# Molecular recognition of POP5 by a minibinder

The target is ribonuclease P/MRP protein subunit POP5 from Strongyloidea.

Target sequence: MVKFKSRYILVEIESVSESKLSLTPTTLFACIAEKVGEFHGDFGFAFVKSGLAVKVVDGDVALIRVESSSEKFVTTVLPFITTVAGFEVTMRSLFIGRSIRACEKFLIRYRRNELHSLLRHAETGIEKKTILKALNSVSGKLSE

Starting binder, 63 residues: SSEFVKLFLEMFYESVFEFREERRREAEKRGDDDYYDDEGFAEFLRILRPIYRSLIRAIRAAQ

In silico complex, binder last:
Amino acid sequence: MVKFKSRYILVEIESVSESKLSLTPTTLFACIAEKVGEFHGDFGFAFVKSGLAVKVVDGDVALIRVESSSEKFVTTVLPFITTVAGFEVTMRSLFIGRSIRACEKFLIRYRRNELHSLLRHAETGIEKKTILKALNSVSGKLSE
Amino acid sequence: SSEFVKLFLEMFYESVFEFREERRREAEKRGDDDYYDDEGFAEFLRILRPIYRSLIRAIRAAQ
Repeated sequence: MVKFKSRYILVEIESVSESKLSLTPTTLFACIAEKVGEFHGDFGFAFVKSGLAVKVVDGDVALIRVESSSEKFVTTVLPFITTVAGFEVTMRSLFIGRSIRACEKFLIRYRRNELHSLLRHAETGIEKKTILKALNSVSGKLSE
Repeated sequence: SSEFVKLFLEMFYESVFEFREERRREAEKRGDDDYYDDEGFAEFLRILRPIYRSLIRAIRAAQ
């Protein structure tokens, strides 16, 4: 028998300005719920009541739980959310996973690929000692 | 160069992976079977966000 299953949408939130984002699960939920209602009507409202939860928001990353097969209620509205709690933003679905662990593994890989891209576009004259200093800072922070 | 980039990214991966595995092992010792819940993910994000941003700034400053 088919059981109720969750899916997790990993979302990247980019501020249009360089202002530090201070979104919360509550403010993001309200914004998504409003857009879902606008786009999907009564089906959207039903989904919001029982099938949508914003689990984590930390700076530019959010983890959203949806009921399986209802992912499109969220993914279709994300491109049209340009303001949340007074912040001008853009939002992208990075990955839809069956578990939080899958989303975490994807995010690590995604961030690694972003760093790789930036390093490949860096021109001659990259100061290795500056990058190594930053890498040592990562080690220190992980130890603390 | 290509070798430097590979080393840098491998060190990043290993640091992040080892940090998460160490935290998971500690949670397991406490009898916490599911470190990969939303609370664990939130902790992961809180720790890595400033580190990731620090690396981005360092790379951009090196141009």

Every structure and binding outcome here comes from prediction, and none from measurement.

## Contacts along the target helices

Trial 1 introduces L9→V + R46→K + I51→H, and the target is predicted to be engaged less well than by the incumbent, the best design so far. Binder L9 lies against target R112, L115 and H116; the shorter valine exchanges R112 for L119. The polar H51 keeps target V138 but trades L142 for S137, while position 46 only grazes target D58 with either side chain. Binder F8 and M11 also lose target L119 and L135, respectively. Poorer hydrophobic packing may outweigh a new salt bridge from binder E10 to target R112.

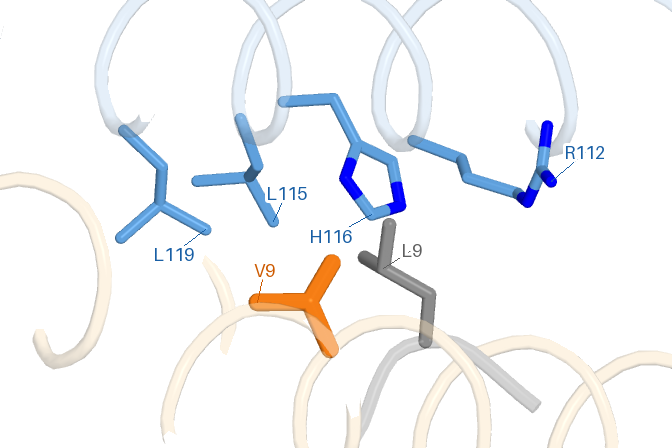
L9→V beside target R112, L115, H116 and L119, with the old side chain gray, the new one orange and target residues blue. Dashes in these pictures mark polar contacts in a single prediction; some don't hold up in repeat predictions, and the text doesn't count them.

In trial 2, the computed verdict on Y13→L + R46→H is a loss. Y13, in the binder's first helix, spreads across target I108, R109 and R112, whereas leucine finds no lasting partner. H46 makes a backbone hydrogen bond with target D58, but binder F8 parts from target L119 and I131, and binder F4 from target K128. The cost may lie in this wider loosening as much as in the missing tyrosine.

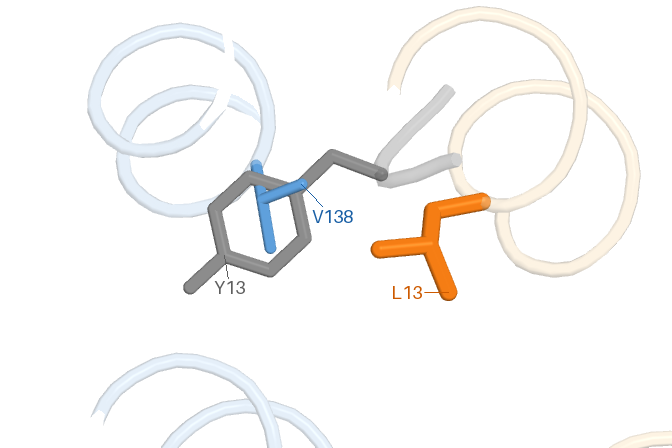
Y13→L with target V138, the old binder superimposed on the new pose.

Trial 3, L55→A + I59→V, makes for a worse predicted binder. In the incumbent's second helix, L55 meets target L115, A134 and V138, and I59 meets target L118 and L119. The variant cannot be placed reliably, so its contacts are unknown. Shortening both side chains plausibly leaves too little bulk to cover this hydrophobic surface.

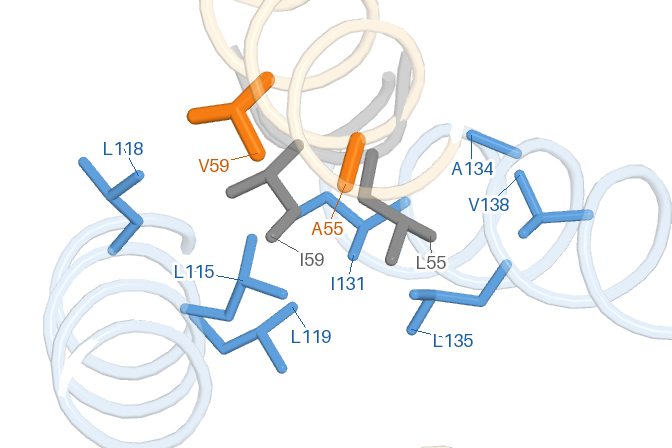
L55→A and I59→V with target L115, L118, L119, I131, A134, L135 and V138.

Trial 4 brings Y13→N + I56→V, and predicted binding improves. The small, polar asparagine gives up the tyrosine's broad contact and only brushes target R112. Binder V56 keeps target L118 but releases L115. Binder R20 now reaches target I108, though it also approaches the like-charged target R101. These contacts do not explain the gain, but they suggest that the tyrosine is dispensable. Both mutations enter the incumbent.

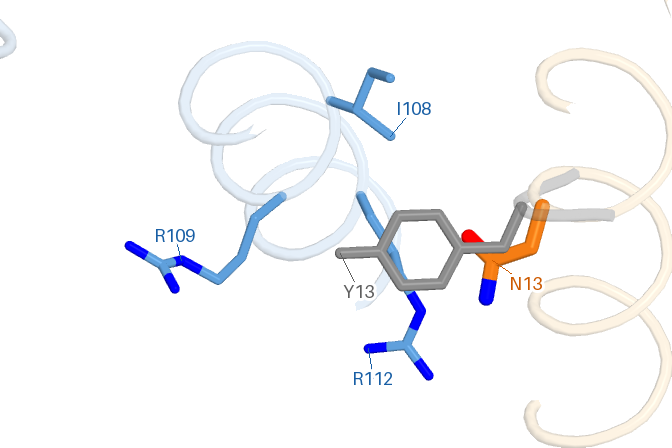
Y13→N beside target I108, R109 and R112.

## The target strands and the edges of the interface

In trial 5, modelled binding deteriorates after F41→L + R53→S + Q63→F. Binder F41 bridges the target's strands and a helix, touching L10, V56 and L63 on one side and I100 and E104 on the other. Leucine no longer reaches target L10 or V56. S53 drops a faint contact with target D60, and the terminal F63 adds target H121 to A122. An underfilled site at position 41 is a reasonable explanation, although the mutation is not tested alone.

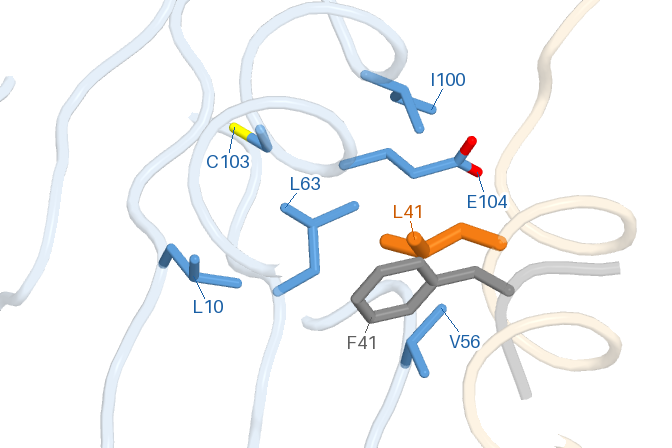
F41→L among target L10, V56, L63, I100, C103 and E104.

Should the binder carry F4→M + Y36→D + I51→V, as in trial 6, its affinity is expected to fall. Binder F4 rests on target K128, I131 and L132, but methionine makes no persistent contact here. In the binder's loop, Y36 lies against target R101 and E104; aspartate leaves both and merely skims target Y8 and I100. V51 retains target V138. Losing the tyrosine's broad face may matter, as may the withdrawal of binder F8 from target L115 and L119.

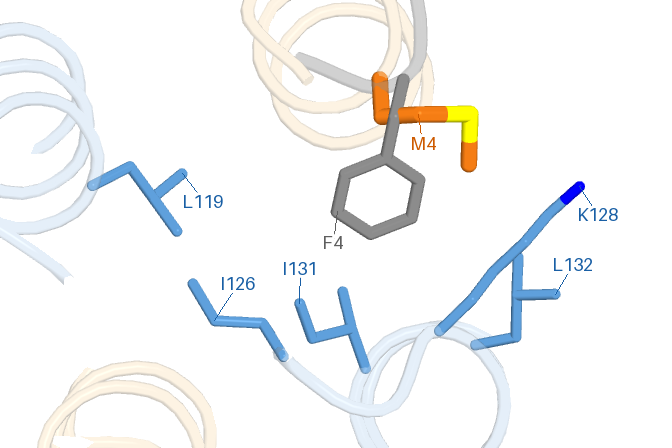
F4→M near target L119, I126, K128, I131 and L132.

With V5→I + D37→S + D38→E in place for trial 7, the model has the target engaged better than by the incumbent. The larger I5 keeps target L119 and adds R120. Binder E38, longer than aspartate by one methylene, preserves the salt bridge to target K55 while also reaching I100. Position 37 remains at the fringe of target I100, and binder R23 gains a salt bridge with target E104. Extra reach with the charge pairing intact probably helps, and all three mutations are carried forward.

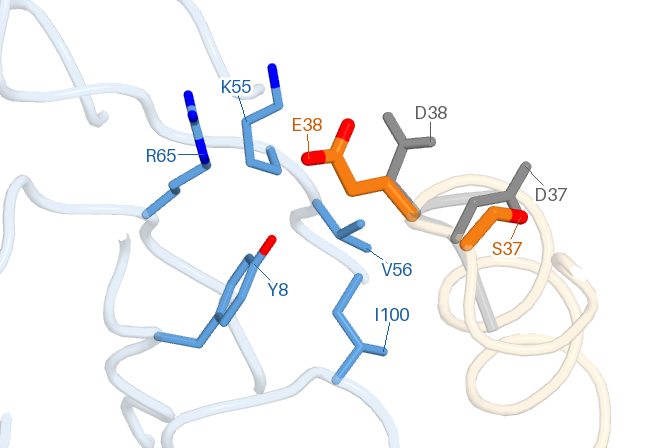
D37→S and D38→E with target Y8, K55, V56, R65 and I100.

For trial 8, F4→M + Y35→E + R60→L, the prediction is a gain. This time M4 holds target I131, though not the phenylalanine's other partners, K128 and L132. Binder position 35 has no stable target contact before or after, and L60 gives up the arginine's glancing contact with target L118. Elsewhere, binder F12 gains target R111 and binder L48 gains target L107, while some other contacts lapse. The source of the benefit is unclear. Since F4→M also appears in trial 6, its companions or the changed background evidently matter. All three mutations join the incumbent.

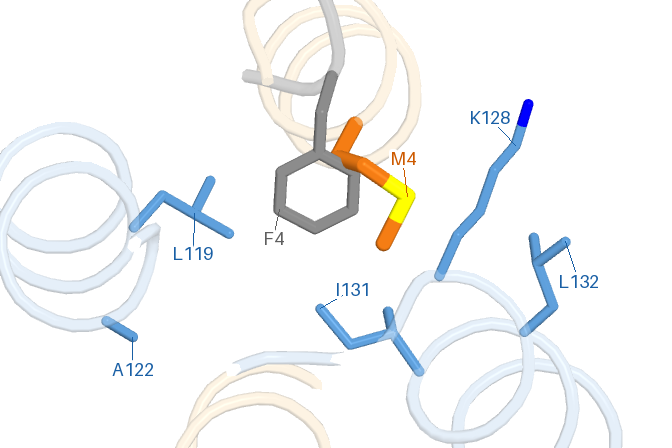
F4→M near target L119, A122, K128, I131 and L132.

## Aromatic side chains and charged partners

Trial 9, S2→E + M11→E + Y52→Q, yields a binder predicted to be weaker. Binder Y52 lies against target R111, E114 and L115 and hydrogen-bonds to E114. Glutamine stays by R111 and L115 and bonds to the R111 backbone, but loses E114. Binder E11 still touches target L135, now setting a charge beside a hydrophobic side chain. Position 2 shifts its marginal contact from target E123 to R120. Either the lost ring or the charge at position 11 could be costly.

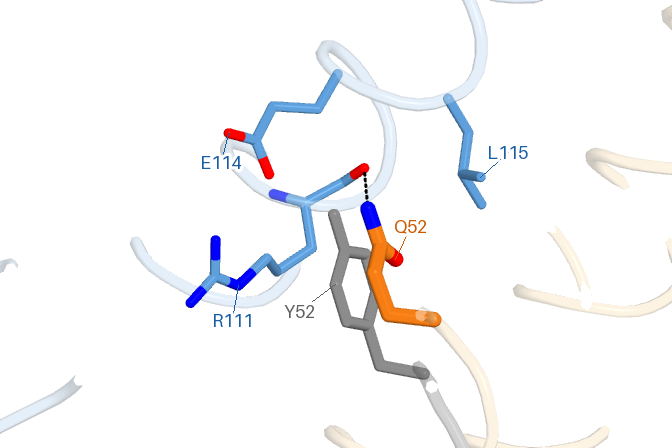
Y52→Q beside target R111, E114 and L115.

The mutations of trial 10 are L7→I + M11→E + R49→A, and computed binding worsens. Binder I7 settles more firmly on target L135 than leucine does, and E11 keeps L135 while adding a hydrogen bond to target S139. Alanine at 49, however, cannot maintain the arginine's salt bridge to target D58. The new contacts apparently fail to compensate for that loss, for the charge beside L135, or for both.

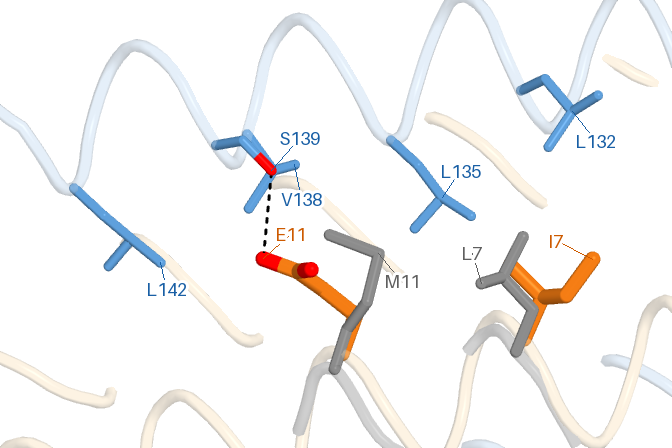
L7→I and M11→E with target L132, L135, V138, S139 and L142.

Predicted binding after A42→R + F44→L, trial 11, deteriorates sharply. The partners at both positions are unchanged: target V56 for binder 42, and target E104 and I108 for binder 44. Binder R20 loses target I108, but the contacts alone hardly account for so large a drop. A long, charged arginine may fit poorly where alanine sits against the strand, and leucine may cover the target helix less fully than a phenyl ring.

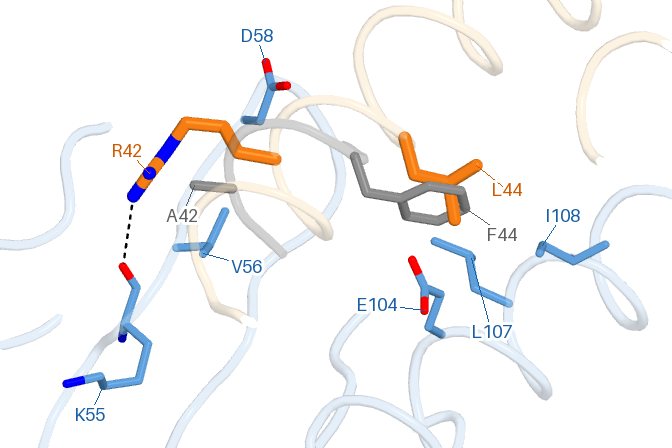
A42→R and F44→L with target K55, V56, D58, E104, L107 and I108.

If the binder carries F12→Q + S54→A + V56→I, as in trial 12, its predicted affinity falls steeply. No dependable pose emerges. In the incumbent, F12 lies among target R111, R112 and L115, where a ring can meet both the leucine and the aliphatic stems of the arginines. Binder S54 has no regular target partner, and I56 restores the starting residue at a position beside target L118. Replacing the ring with a polar amide is therefore the likeliest cause.

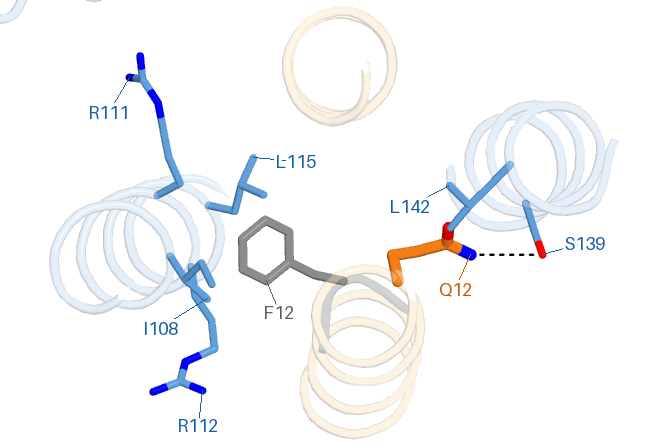
F12→Q with target I108, R111, R112, L115, S139 and L142.

With S2→E + Y52→Q in trial 13, the target is expected to be held less well than by the incumbent. As in trial 9, Q52 exchanges the hydrogen bond to target E114 for one to the R111 backbone, and E2 is only just within reach of target R120. Because M11 is retained, this pair evidently lowers the prediction without M11→E. The peripheral role of position 2 points toward the missing tyrosine, without proving it responsible.

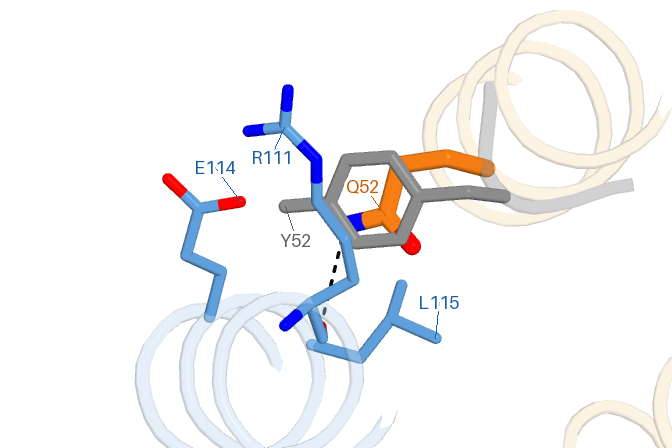
Y52→Q with target R111, E114 and L115.

## The surface around target L119

The modelled result of trial 14, I5→T + L7→Y + N13→I, is a large loss. Threonine keeps target L119 and hydrogen-bonds to target E123, but offers less nonpolar surface than isoleucine. Binder Y7 loses the leucine's slight contact with target L135, while I13 lies more closely against target R112 than asparagine does. The size of the loss is not evident from these contacts. Both aliphatic residues tried at 13 occur in losing variants, though always alongside other mutations.

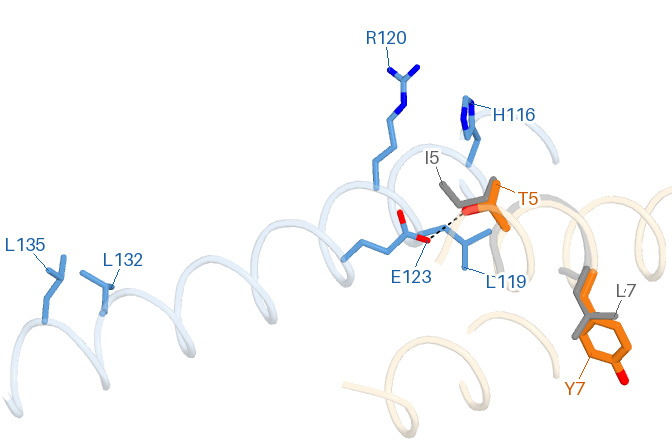
I5→T and L7→Y with target H116, L119, R120, E123, L132 and L135.

Trial 15, S1→N + R46→G + I59→H, gives a much poorer binder by prediction. N1 preserves a backbone hydrogen bond with target E123, and position 46 still only grazes target D58. Histidine at 59 keeps target L119 but leaves L118 for E123. The binder shifts on the target, bringing its R49 near the like-charged target R111. A polar ring probably suits the leucine pair poorly, and glycine may also weaken the binder's second helix.

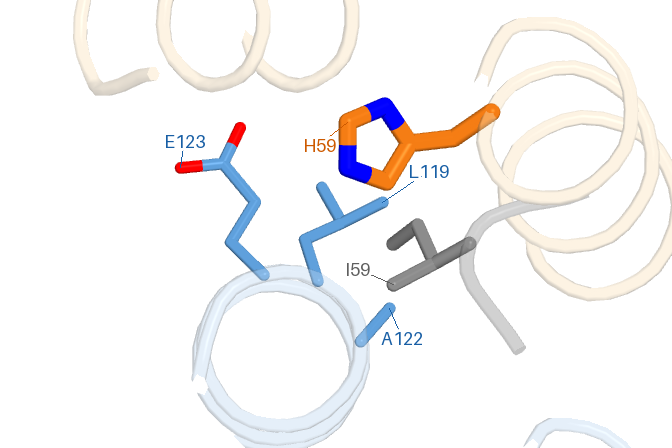
I59→H near target L119, A122 and E123, the old binder superimposed on the new pose.

Trial 16 makes Y52→M + L55→G, and predicted binding worsens. Methionine retains the tyrosine's neighbours, target R111, E114 and L115, but not its hydrogen bond to E114. Glycine at 55 abandons target L115 and scarcely reaches L119. The binder again moves, with its F8 losing target L119 and its I59 losing target L118. As in trial 3, removing the leucine's bulk may unsettle the surrounding packing.

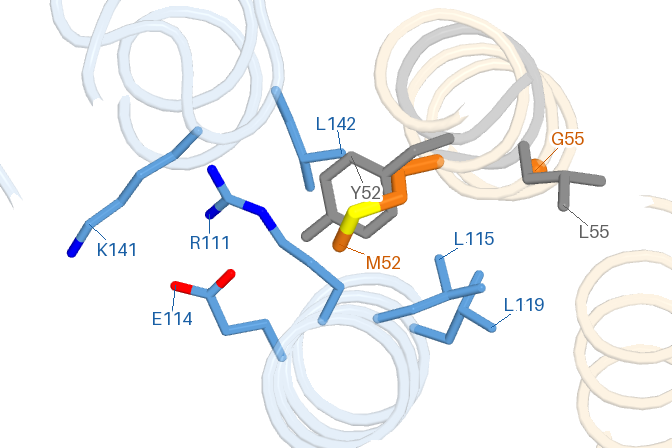
Y52→M and L55→G with target R111, E114, L115, L119, K141 and L142, the old binder superimposed on the new pose.

## What POP5 asks of a binder

The best design overall is that of trial 8, which combines F4→M + V5→I + Y13→N + Y35→E + D37→S + D38→E + I56→V + R60→L. It is predicted to bind far better than the starting design, and its interface is modelled with confidence.

Final sequence: SSEMIKLFLEMFNESVFEFREERRREAEKRGDDDEYSEEGFAEFLRILRPIYRSLVRAILAAQ

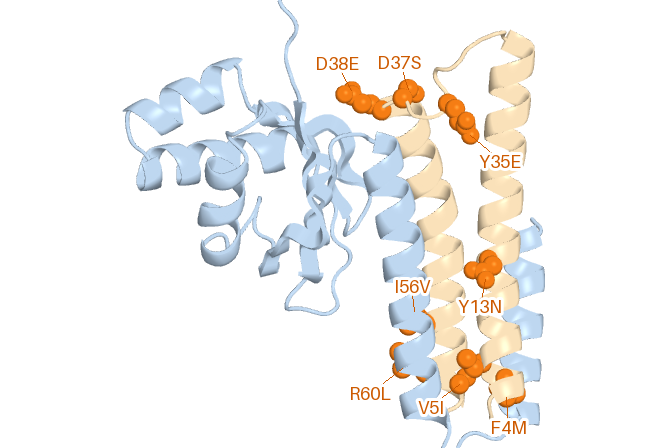
The final complex, with the target pale blue, the binder pale orange and side chains that differ from the start as orange spheres.

Because mutations come in groups, preferences at single positions are inferences. The predictions favor hydrophobic cover over target L115, L118, L119, I131 and L135, supplied by binder M4, I5, F8, M11, L55, V56 and I59. They favor aromatic rings at the broader sites: binder F12 against target R111, R112 and L115; F41 between the target's strands and I100; and Y36 and F44 around target E104. At binder 52, tyrosine combines packing with a hydrogen bond to target E114.

The favored charge pairs are binder E38 with target K55, binder R49 with target D58, and binder R20 and R23 with target E104. A small residue appears to suit binder 42, and asparagine serves at 13 despite making little contact.

The predictions argue against shrinking binder 41, 55 or 59, replacing the rings at 12, 36, 44 or 52, and putting polar or charged groups at 5, 11, 42 or 59. New hydrogen bonds appear in several losing variants, so they seem a poor exchange for well-fitted packing on this target.